# Fitting a nanobody to a CdiI immunity protein

The surface that the binder covers is mostly helical, with a short loop at one edge, and it mixes acidic side chains with aromatic and aliphatic ones. It belongs to a CdiI immunity protein domain-containing protein from Moraxella, and the binder is a nanobody. All structures and outcomes here are computational predictions, and no effect on binding has been measured experimentally.

Target sequence: MKKISRNHLEKLYDLETILSYLNPDIISDDVYDKLVHLSFDDYDRIIDIAYANHFESLDDINKNAFKKIINQSLNELSDEDIDYIFQSTTYFPMENSENHQFVKNLLLTIKDRFDWI

Starting nanobody: QVQLAETGGGLVQPGGARTLSCAASESDSVILKMGWYRQAPGKPRELVAEILVSGLSKYGDSLKGRFTISRDNAANTVNLQMNNLAPEDTALYYCNAKVWVNDRMVDYWGQGTQVTVSS

The two are predicted to dock like this:
Amino acid sequence: MKKISRNHLEKLYDLETILSYLNPDIISDDVYDKLVHLSFDDYDRIIDIAYANHFESLDDINKNAFKKIINQSLNELSDEDIDYIFQSTTYFPMENSENHQFVKNLLLTIKDRFDWI
Amino acid sequence: QVQLAETGGGLVQPGGARTLSCAASESDSVILKMGWYRQAPGKPRELVAEILVSGLSKYGDSLKGRFTISRDNAANTVNLQMNNLAPEDTALYYCNAKVWVNDRMVDYWGQGTQVTVSS
């Protein structure tokens, strides 16, 4: 990771910002309390609690940026990149050695849930 | 090392507006995002807003709609426009930068600037 280009590093931390909606150090206690008891694969409820209200409140410019970052993450980041970002910050407590699969499934479910063209 | 210089704090009337500004010192380090946190007396520090180099903004759960963050990437400066201020917005406001240093992201914090909304 030492000689990552600036452009690639920006893409990594674009994904980090999307995942920060699940970060217990940033989210409200109320949101954390709702998330902490969910099954790891309950993507629809995770999205309802952590993402839906924030996304719907974004203006069109920010909604487009959000969509672009999700597509960028799915298409351009490796499994190793995704694992690195997930592991380098505190997130929703997961006991899964294949964290990239959780992240990809979450992002794909977000993409399906929001009217994406 | 990144140093953050905050400006714009002070007294404001209820319903008023105020813009906070934070400038990051020049460095070879990559600033990945910048933002604002606040802490009122007796309360934990909370996210107000943050913004990516790409322009995506994220707002704290309770603050959306009244506050707008913007970033000037050329100047490494972020501005927080606060509108319709109320006494509950009284807090010490901290600039934050997330910077890539030695293969990890490191948080840098300003000293804080006080915003006081008095009736």

Numbering runs sequentially along each chain rather than following an antibody scheme. Mutations are always in the nanobody, and each round is compared with the current lead, the best design up to that point.

## CDR2 and its neighbors

Round 1 tries Leu56→Ile in CDR2, and the model rates the variant less likely to bind. Leu56 rests against target Asn62, Ala65, Phe66 and Ile69, whereas the variant has no reliable docking position. Isoleucine branches closer to the backbone, which may suit this largely hydrophobic patch poorly.

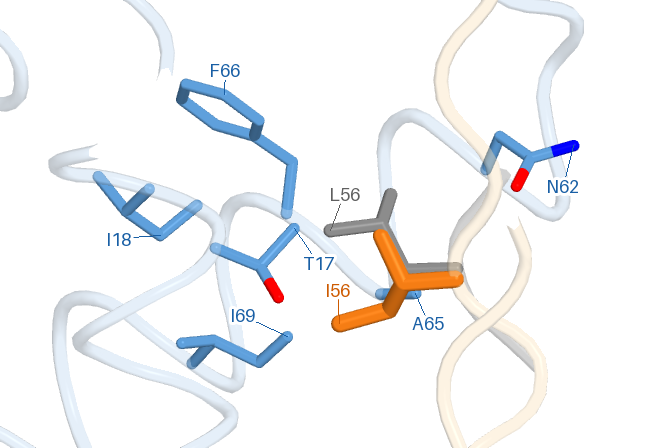
Leu56→Ile overlaid on the earlier pose near target Phe66 and Ile69, with the old side chain gray, the new one orange and target residues blue. Each close-up shows one of several predicted models, with close polar atoms joined by dashes; the discussion ignores those that don't recur across predictions.

With Ser54→Thr/Tyr59→Arg in round 2, predicted binding becomes less likely. Ser54 only grazes target Asp14 and Ile69, and Tyr59 only grazes target His54. The variant cannot be placed with confidence, and such marginal contacts do not explain why.

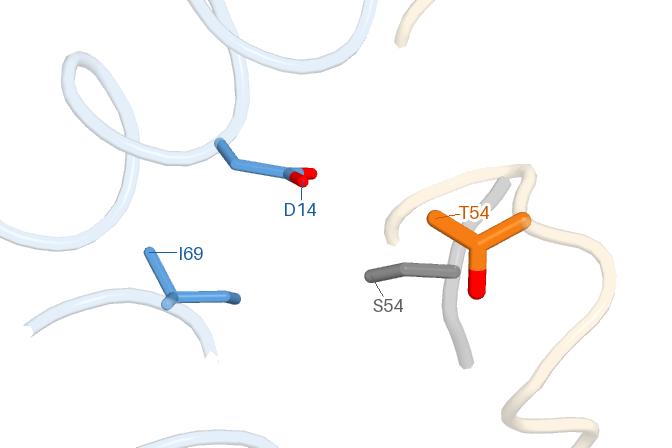
Ser54→Thr overlaid on the earlier pose, beside target Asp14 and Ile69.

Round 3, Val30→Asn/Val53→Glu/Ser54→Thr, also lowers the modeled chance of binding and leaves the pose uncertain. Val30 in CDR1 normally leans on target Arg6, while Val53 lies near target Glu10, which could repel a glutamate. Thr54 appears in both this round and the previous one, but in neither is it alone.

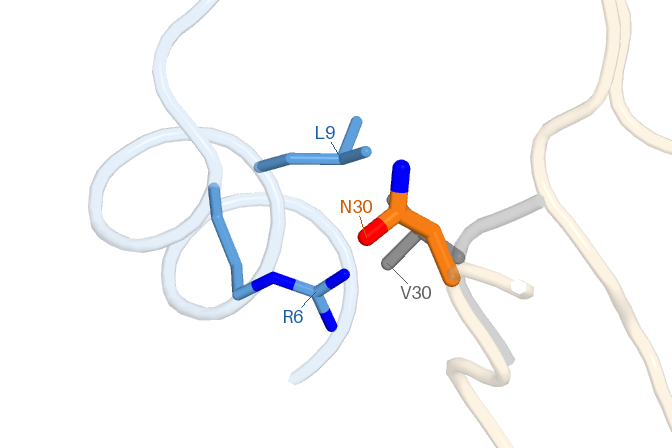
Val30→Asn overlaid on the earlier pose, near target Arg6 and Leu9.

Round 4 brings Leu52→Ser/Val53→Ser/Ser57→Ala, which the model finds far more likely to bind. Leu52 lay against target Asp14 and Thr17; Ser52 instead hydrogen-bonds to Asp14, and Ser53 does the same to target Glu10. Ala57 loses a backbone hydrogen bond to target Asn62, while the binder's Lys33 gains contact with target Tyr13 and its Leu56 with Asp14. Hydroxyls plausibly suit these carboxylates better than hydrocarbon does, though no mutation is isolated. All three carry forward in the current lead.

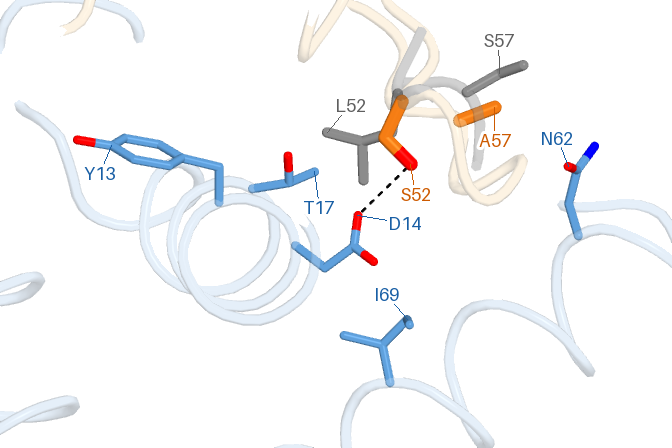
Leu52→Ser and Ser57→Ala, with target Asp14, Thr17 and Asn62.

## CDR3, CDR1 and the hydrophobic patches

Asp103→Asn, in round 5, leaves the predicted chance of binding about the same and is not kept. This CDR3 aspartate just brushes target Met1, and asparagine makes no lasting contact, so the charge here seems to matter little. Elsewhere, the binder's Glu50 comes near the like-charged target Glu16.

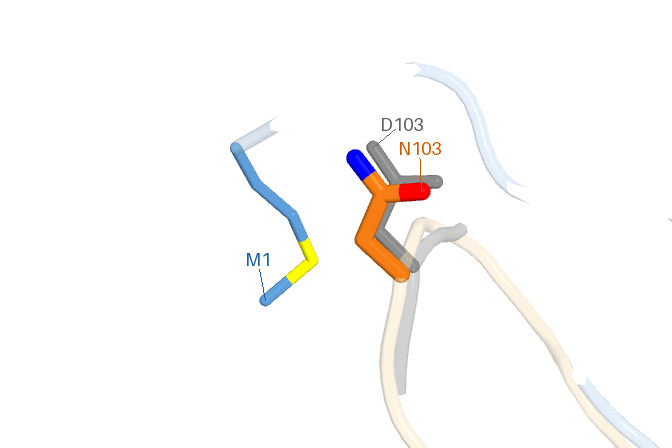
Asp103→Asn near target Met1.

Round 6 introduces Val30→Lys/Leu32→Arg, and the design is far less likely to bind, by the model. Val30's contact with target Arg6 and Leu32's with target Leu9, Glu10 and Tyr13 give way to an unresolved pose. Lysine may be repelled by Arg6, and arginine may be a poor substitute on a partly nonpolar surface.

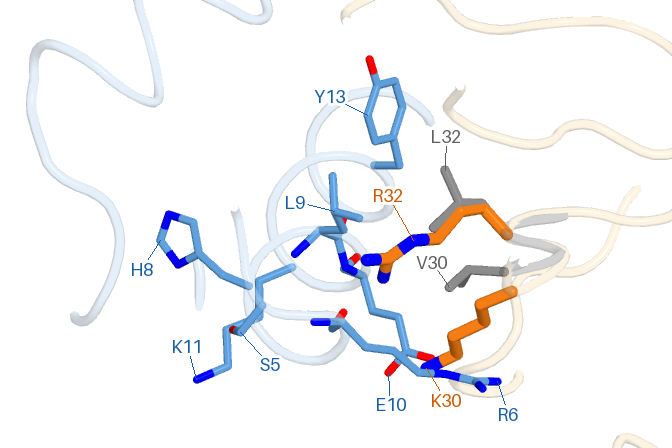
Val30→Lys and Leu32→Arg overlaid on the earlier pose, near target Arg6, Leu9 and Tyr13.

For round 7, Leu32→Val/Leu56→Ile/Tyr59→Gln, the model gives a much lower chance of binding. The shorter Val32 no longer reaches target Glu10. Ile56 keeps most of leucine's contacts, which by now include target Thr17 and Ile18, but misses Ala65. Gln59 gives up tyrosine's contact with target Leu58. Several small packing losses may be adding up.

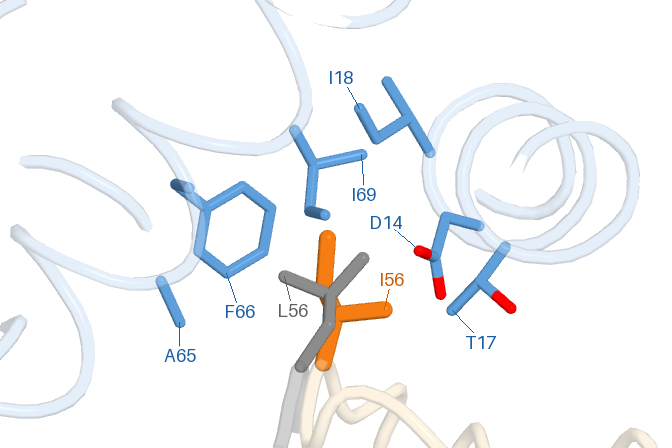
Leu56→Ile among target Ile18, Ala65, Phe66 and Ile69.

In round 8, Leu32→Met/Ser53→Asn/Leu56→Tyr makes the design far less likely to bind in the prediction. Met32 loses target Tyr13, and Asn53 touches target Glu10 without hydrogen-bonding to it. Tyr56 leaves target Asp14 but reaches Leu58 and hydrogen-bonds to Tyr21 on the target. Those gains apparently do not compensate for the combined changes.

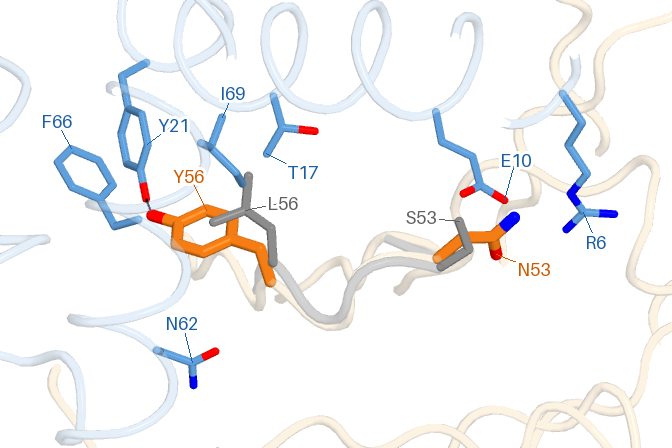
Ser53→Asn and Leu56→Tyr, with target Glu10, Tyr21 and Phe66.

In round 9, Trp100→Thr alone sharply reduces the modeled likelihood of binding. The CDR3 tryptophan spans target Leu9 and Tyr13, while threonine reaches only Leu9. A broad aromatic ring probably covers this patch in a way that a small side chain cannot.

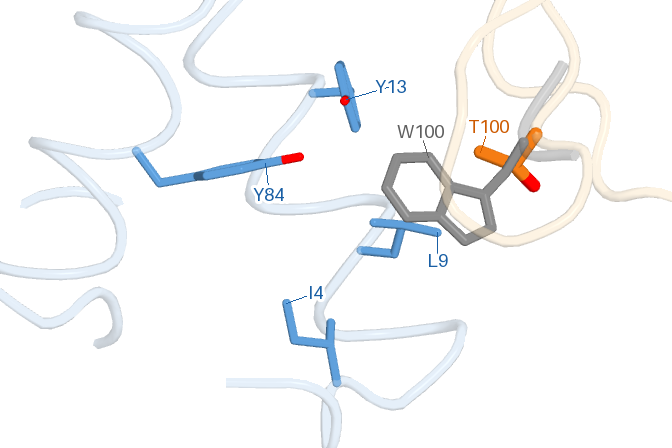
Trp100→Thr beside target Leu9 and Tyr13.

## Position 58 and the CDR2 serines

Round 10 tests Lys58→Thr, which is less likely to bind according to the model. Lysine lies along target Thr17, Ser20 and Tyr21, hydrogen-bonding to both the side chain and backbone of Ser20. Threonine keeps the side-chain bond and the Tyr21 contact but loses the rest. It may offer too little nonpolar surface to bridge Thr17 and Tyr21.

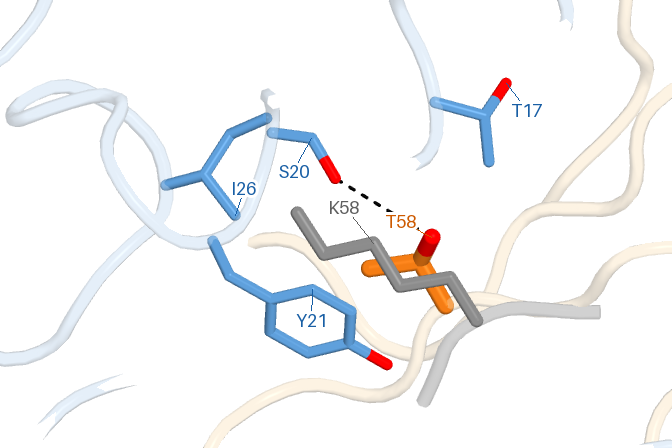
Lys58→Thr near target Thr17, Ser20 and Tyr21.

For round 11, Ser54→Tyr/Trp100→Val, the prediction is that binding is far less likely. In the current lead, Ser54 hydrogen-bonds to target Asp14 and Trp100 covers target Leu9 and Tyr13; the variant finds no dependable pose. Losing the tryptophan could be enough, although a bulky Tyr54 may also crowd the interface.

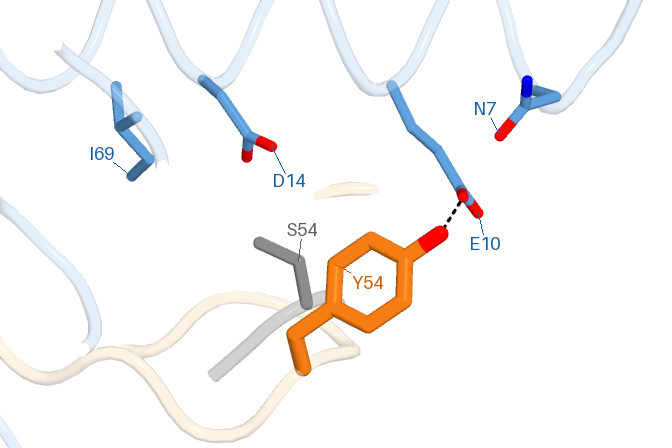
Ser54→Tyr near target Glu10, Asp14 and Ile69.

Round 12 pairs Lys58→Tyr/Trp100→Leu, and the computed chance of binding falls steeply. Tyr58 keeps target Tyr21 but trades Thr17 and Ser20 for the target's Ile26 and His54. Leu100 still touches target Leu9 and Tyr13, while the binder's Leu32 loses Leu9. Touching the same residues need not mean covering them equally well, though either mutation could be responsible.

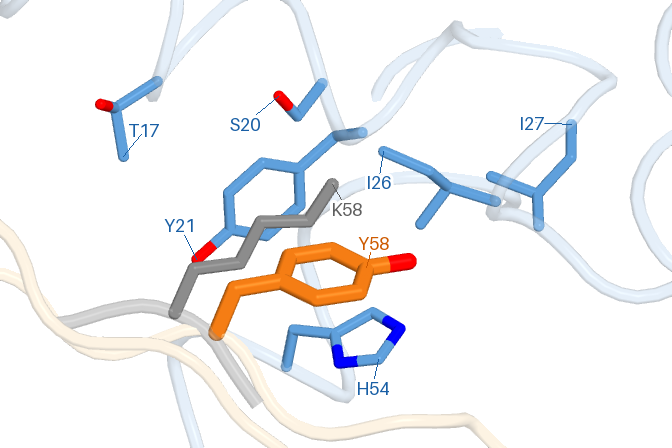
Lys58→Tyr among target Tyr21, Ile26 and His54.

After Ser52→Gly/Lys58→Ile in round 13, the model considers binding less likely. Glycine cannot make serine's side-chain hydrogen bond to target Asp14, and the neighboring Ser53 loses its bond to target Glu10. Ile58 retains target Thr17 and Tyr21 but lets go of Ser20. This round cannot separate the two effects.

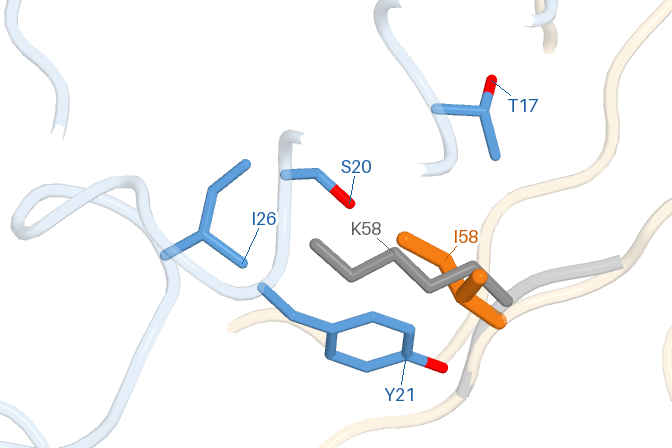
Lys58→Ile with target Thr17, Ser20 and Tyr21.

Round 14 combines Ser54→Asn/Asp103→Tyr and comes out less likely to bind, by the model. Asn54 preserves the hydrogen bond to target Asp14, and Tyr103 merely skims target Met1 and Lys2. The binder's Leu56 and Tyr59 lose target Ile18 and Leu58 respectively, perhaps because the larger asparagine nudges CDR2.

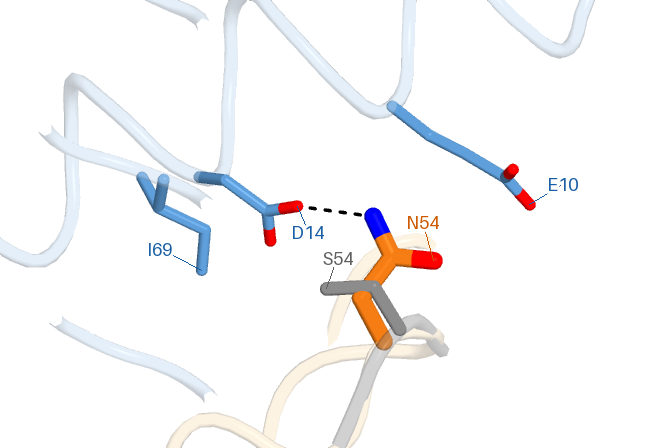
Ser54→Asn beside target Glu10, Asp14 and Ile69.

Ser54→Gly, in round 15, is predicted to be about as likely to bind as the current lead, which stays in place. Glycine hydrogen-bonds to target Asp14 through its backbone, although Ser53 loses its bond to target Glu10. The hydroxyl at position 54 therefore seems dispensable, and small size may matter more.

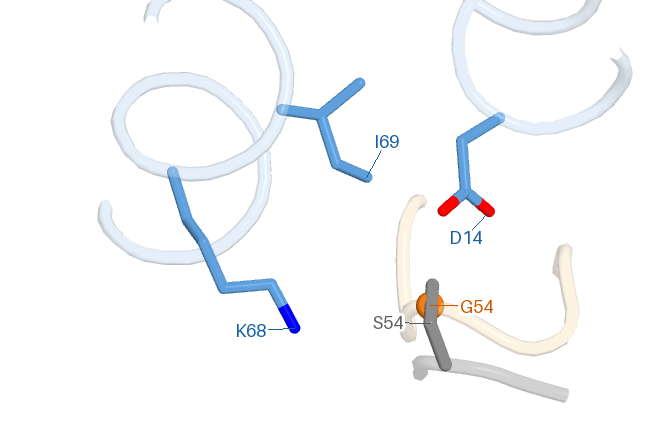
Ser54→Gly near target Asp14 and Ile69.

## Around the target's Glu10, Asp14 and Thr17

Round 16 makes Val30→Leu/Glu50→Asn, lowering the predicted likelihood of binding. Leu30 adds target Leu9 to valine's contact with Arg6, and position 50 hardly meets target Thr17 before or after. Elsewhere, Lys33 loses target Tyr13 and Leu56 loses target Asp14, but the contacts give no clear explanation.

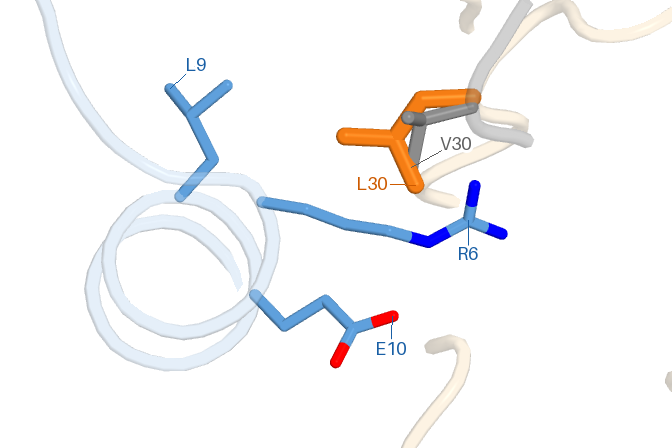
Val30→Leu near target Arg6, Leu9 and Glu10.

Round 17 tries Ile51→Val/Lys58→Ile, and the model judges it more likely to bind. Neither residue at position 51 makes steady contact with the target. Ile58 again sits against target Thr17 and Tyr21 without lysine's bonds to Ser20. Backbone hydrogen bonds form from Ala57 to target Asn62 and from Tyr59 to Tyr21, despite the same Lys33 and Leu56 losses as in round 16.

The Ser20 bonds thus appear not to be essential, and the contrast with round 13 suggests that Gly52 was costly there, though Val51 might also help indirectly. Both mutations join the current lead.

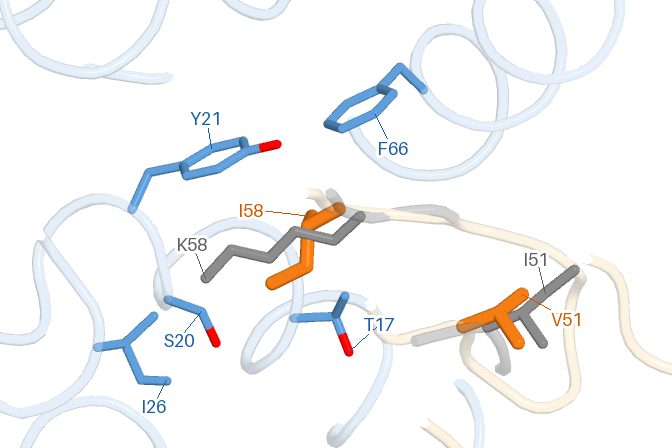
Ile51→Val and Lys58→Ile, with target Thr17, Tyr21 and Phe66.

With Ser52→Thr in round 18, the design is more likely to bind in the model's estimate. Threonine keeps the hydrogen bond to target Asp14 and adds packing against both Asp14 and Thr17, while Leu56 regains its Asp14 contact. The extra methyl group appears to recover the packing that Leu52 once supplied without sacrificing the hydroxyl. This variant becomes the current lead.

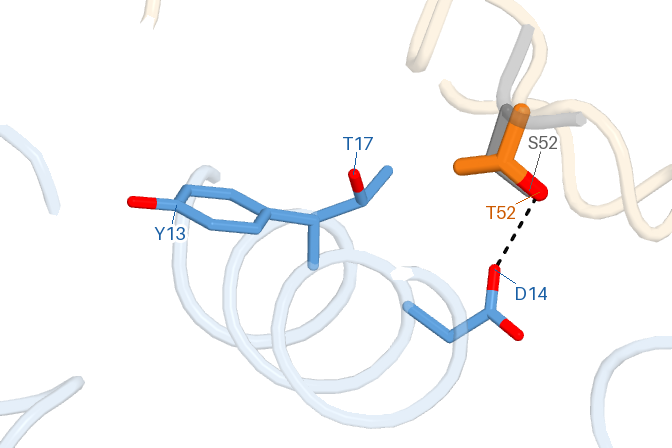
Ser52→Thr beside target Tyr13, Asp14 and Thr17.

Round 19 applies Lys33→His/Ser53→Arg/Trp100→Val, and modeled binding becomes far less likely. In the current lead, Lys33 forms a salt bridge with target Glu16 and a hydrogen bond to Thr17, Ser53 bonds to target Glu10, and Trp100 covers target Leu9 and Tyr13. The variant has no trustworthy pose. A shorter, mostly neutral histidine is unlikely to preserve the salt bridge, but the missing tryptophan could account for the result by itself.

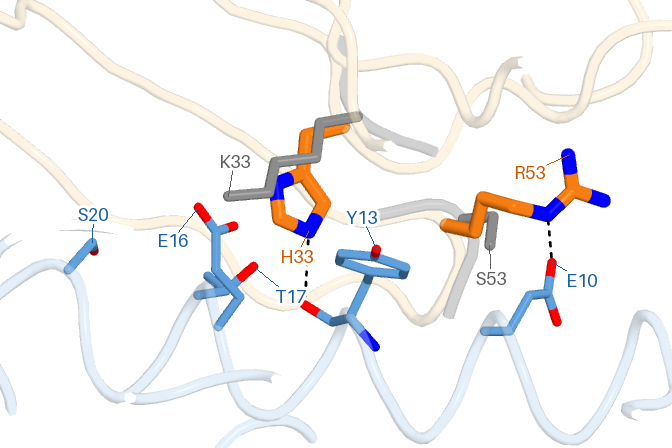
Lys33→His and Ser53→Arg overlaid near target Glu10, Glu16 and Thr17.

## What the target wants from a binder

The best design overall is that of round 18, carrying Ile51→Val/Leu52→Thr/Val53→Ser/Ser57→Ala/Lys58→Ile. Its interface is modeled with confidence, and it is predicted to be far more likely to bind than the starting nanobody.

Best design: QVQLAETGGGLVQPGGARTLSCAASESDSVILKMGWYRQAPGKPRELVAEVTSSGLAIYGDSLKGRFTISRDNAANTVNLQMNNLAPEDTALYYCNAKVWVNDRMVDYWGQGTQVTVSS

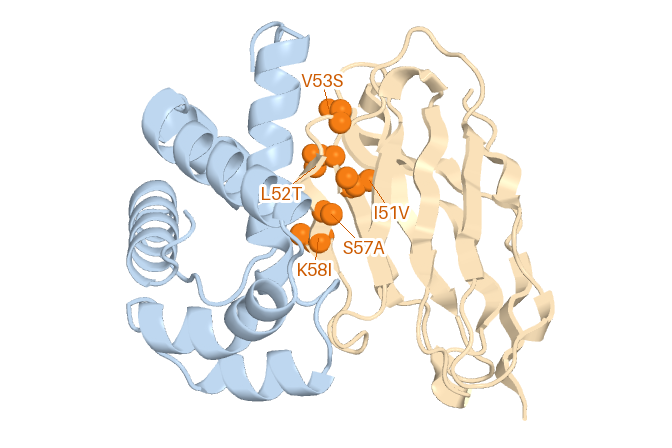
The whole final complex, with the target pale blue, the binder pale orange and side chains that differ from the start as orange spheres.

The predictions favor small hydrogen-bonding residues opposite the target's Glu10 and Asp14: threonine at binder position 52, serine at 53, and serine or glycine at 54. Around them, they favor well-fitted hydrophobic side chains. Trp100 and Leu32 cover target Leu9 and Tyr13, Leu56 sits among target Ile18, Ala65, Phe66 and Ile69, and Ile58 bridges target Thr17 and Tyr21.

The binder's Lys33 supplies the salt bridge to target Glu16, though it is never mutated alone. Also present, but never varied, are binder Met105 against target Tyr13, Leu47 against target Ile26, and Asp61 bonded to target Ser28 and His54.

The clearest changes to avoid, by the model, are shrinking Trp100, swapping Leu56 for isoleucine and placing threonine at 58. Evidence from combined mutations also argues against positive charges at 30 and 32, larger residues at 54, and removing the hydroxyl at 52.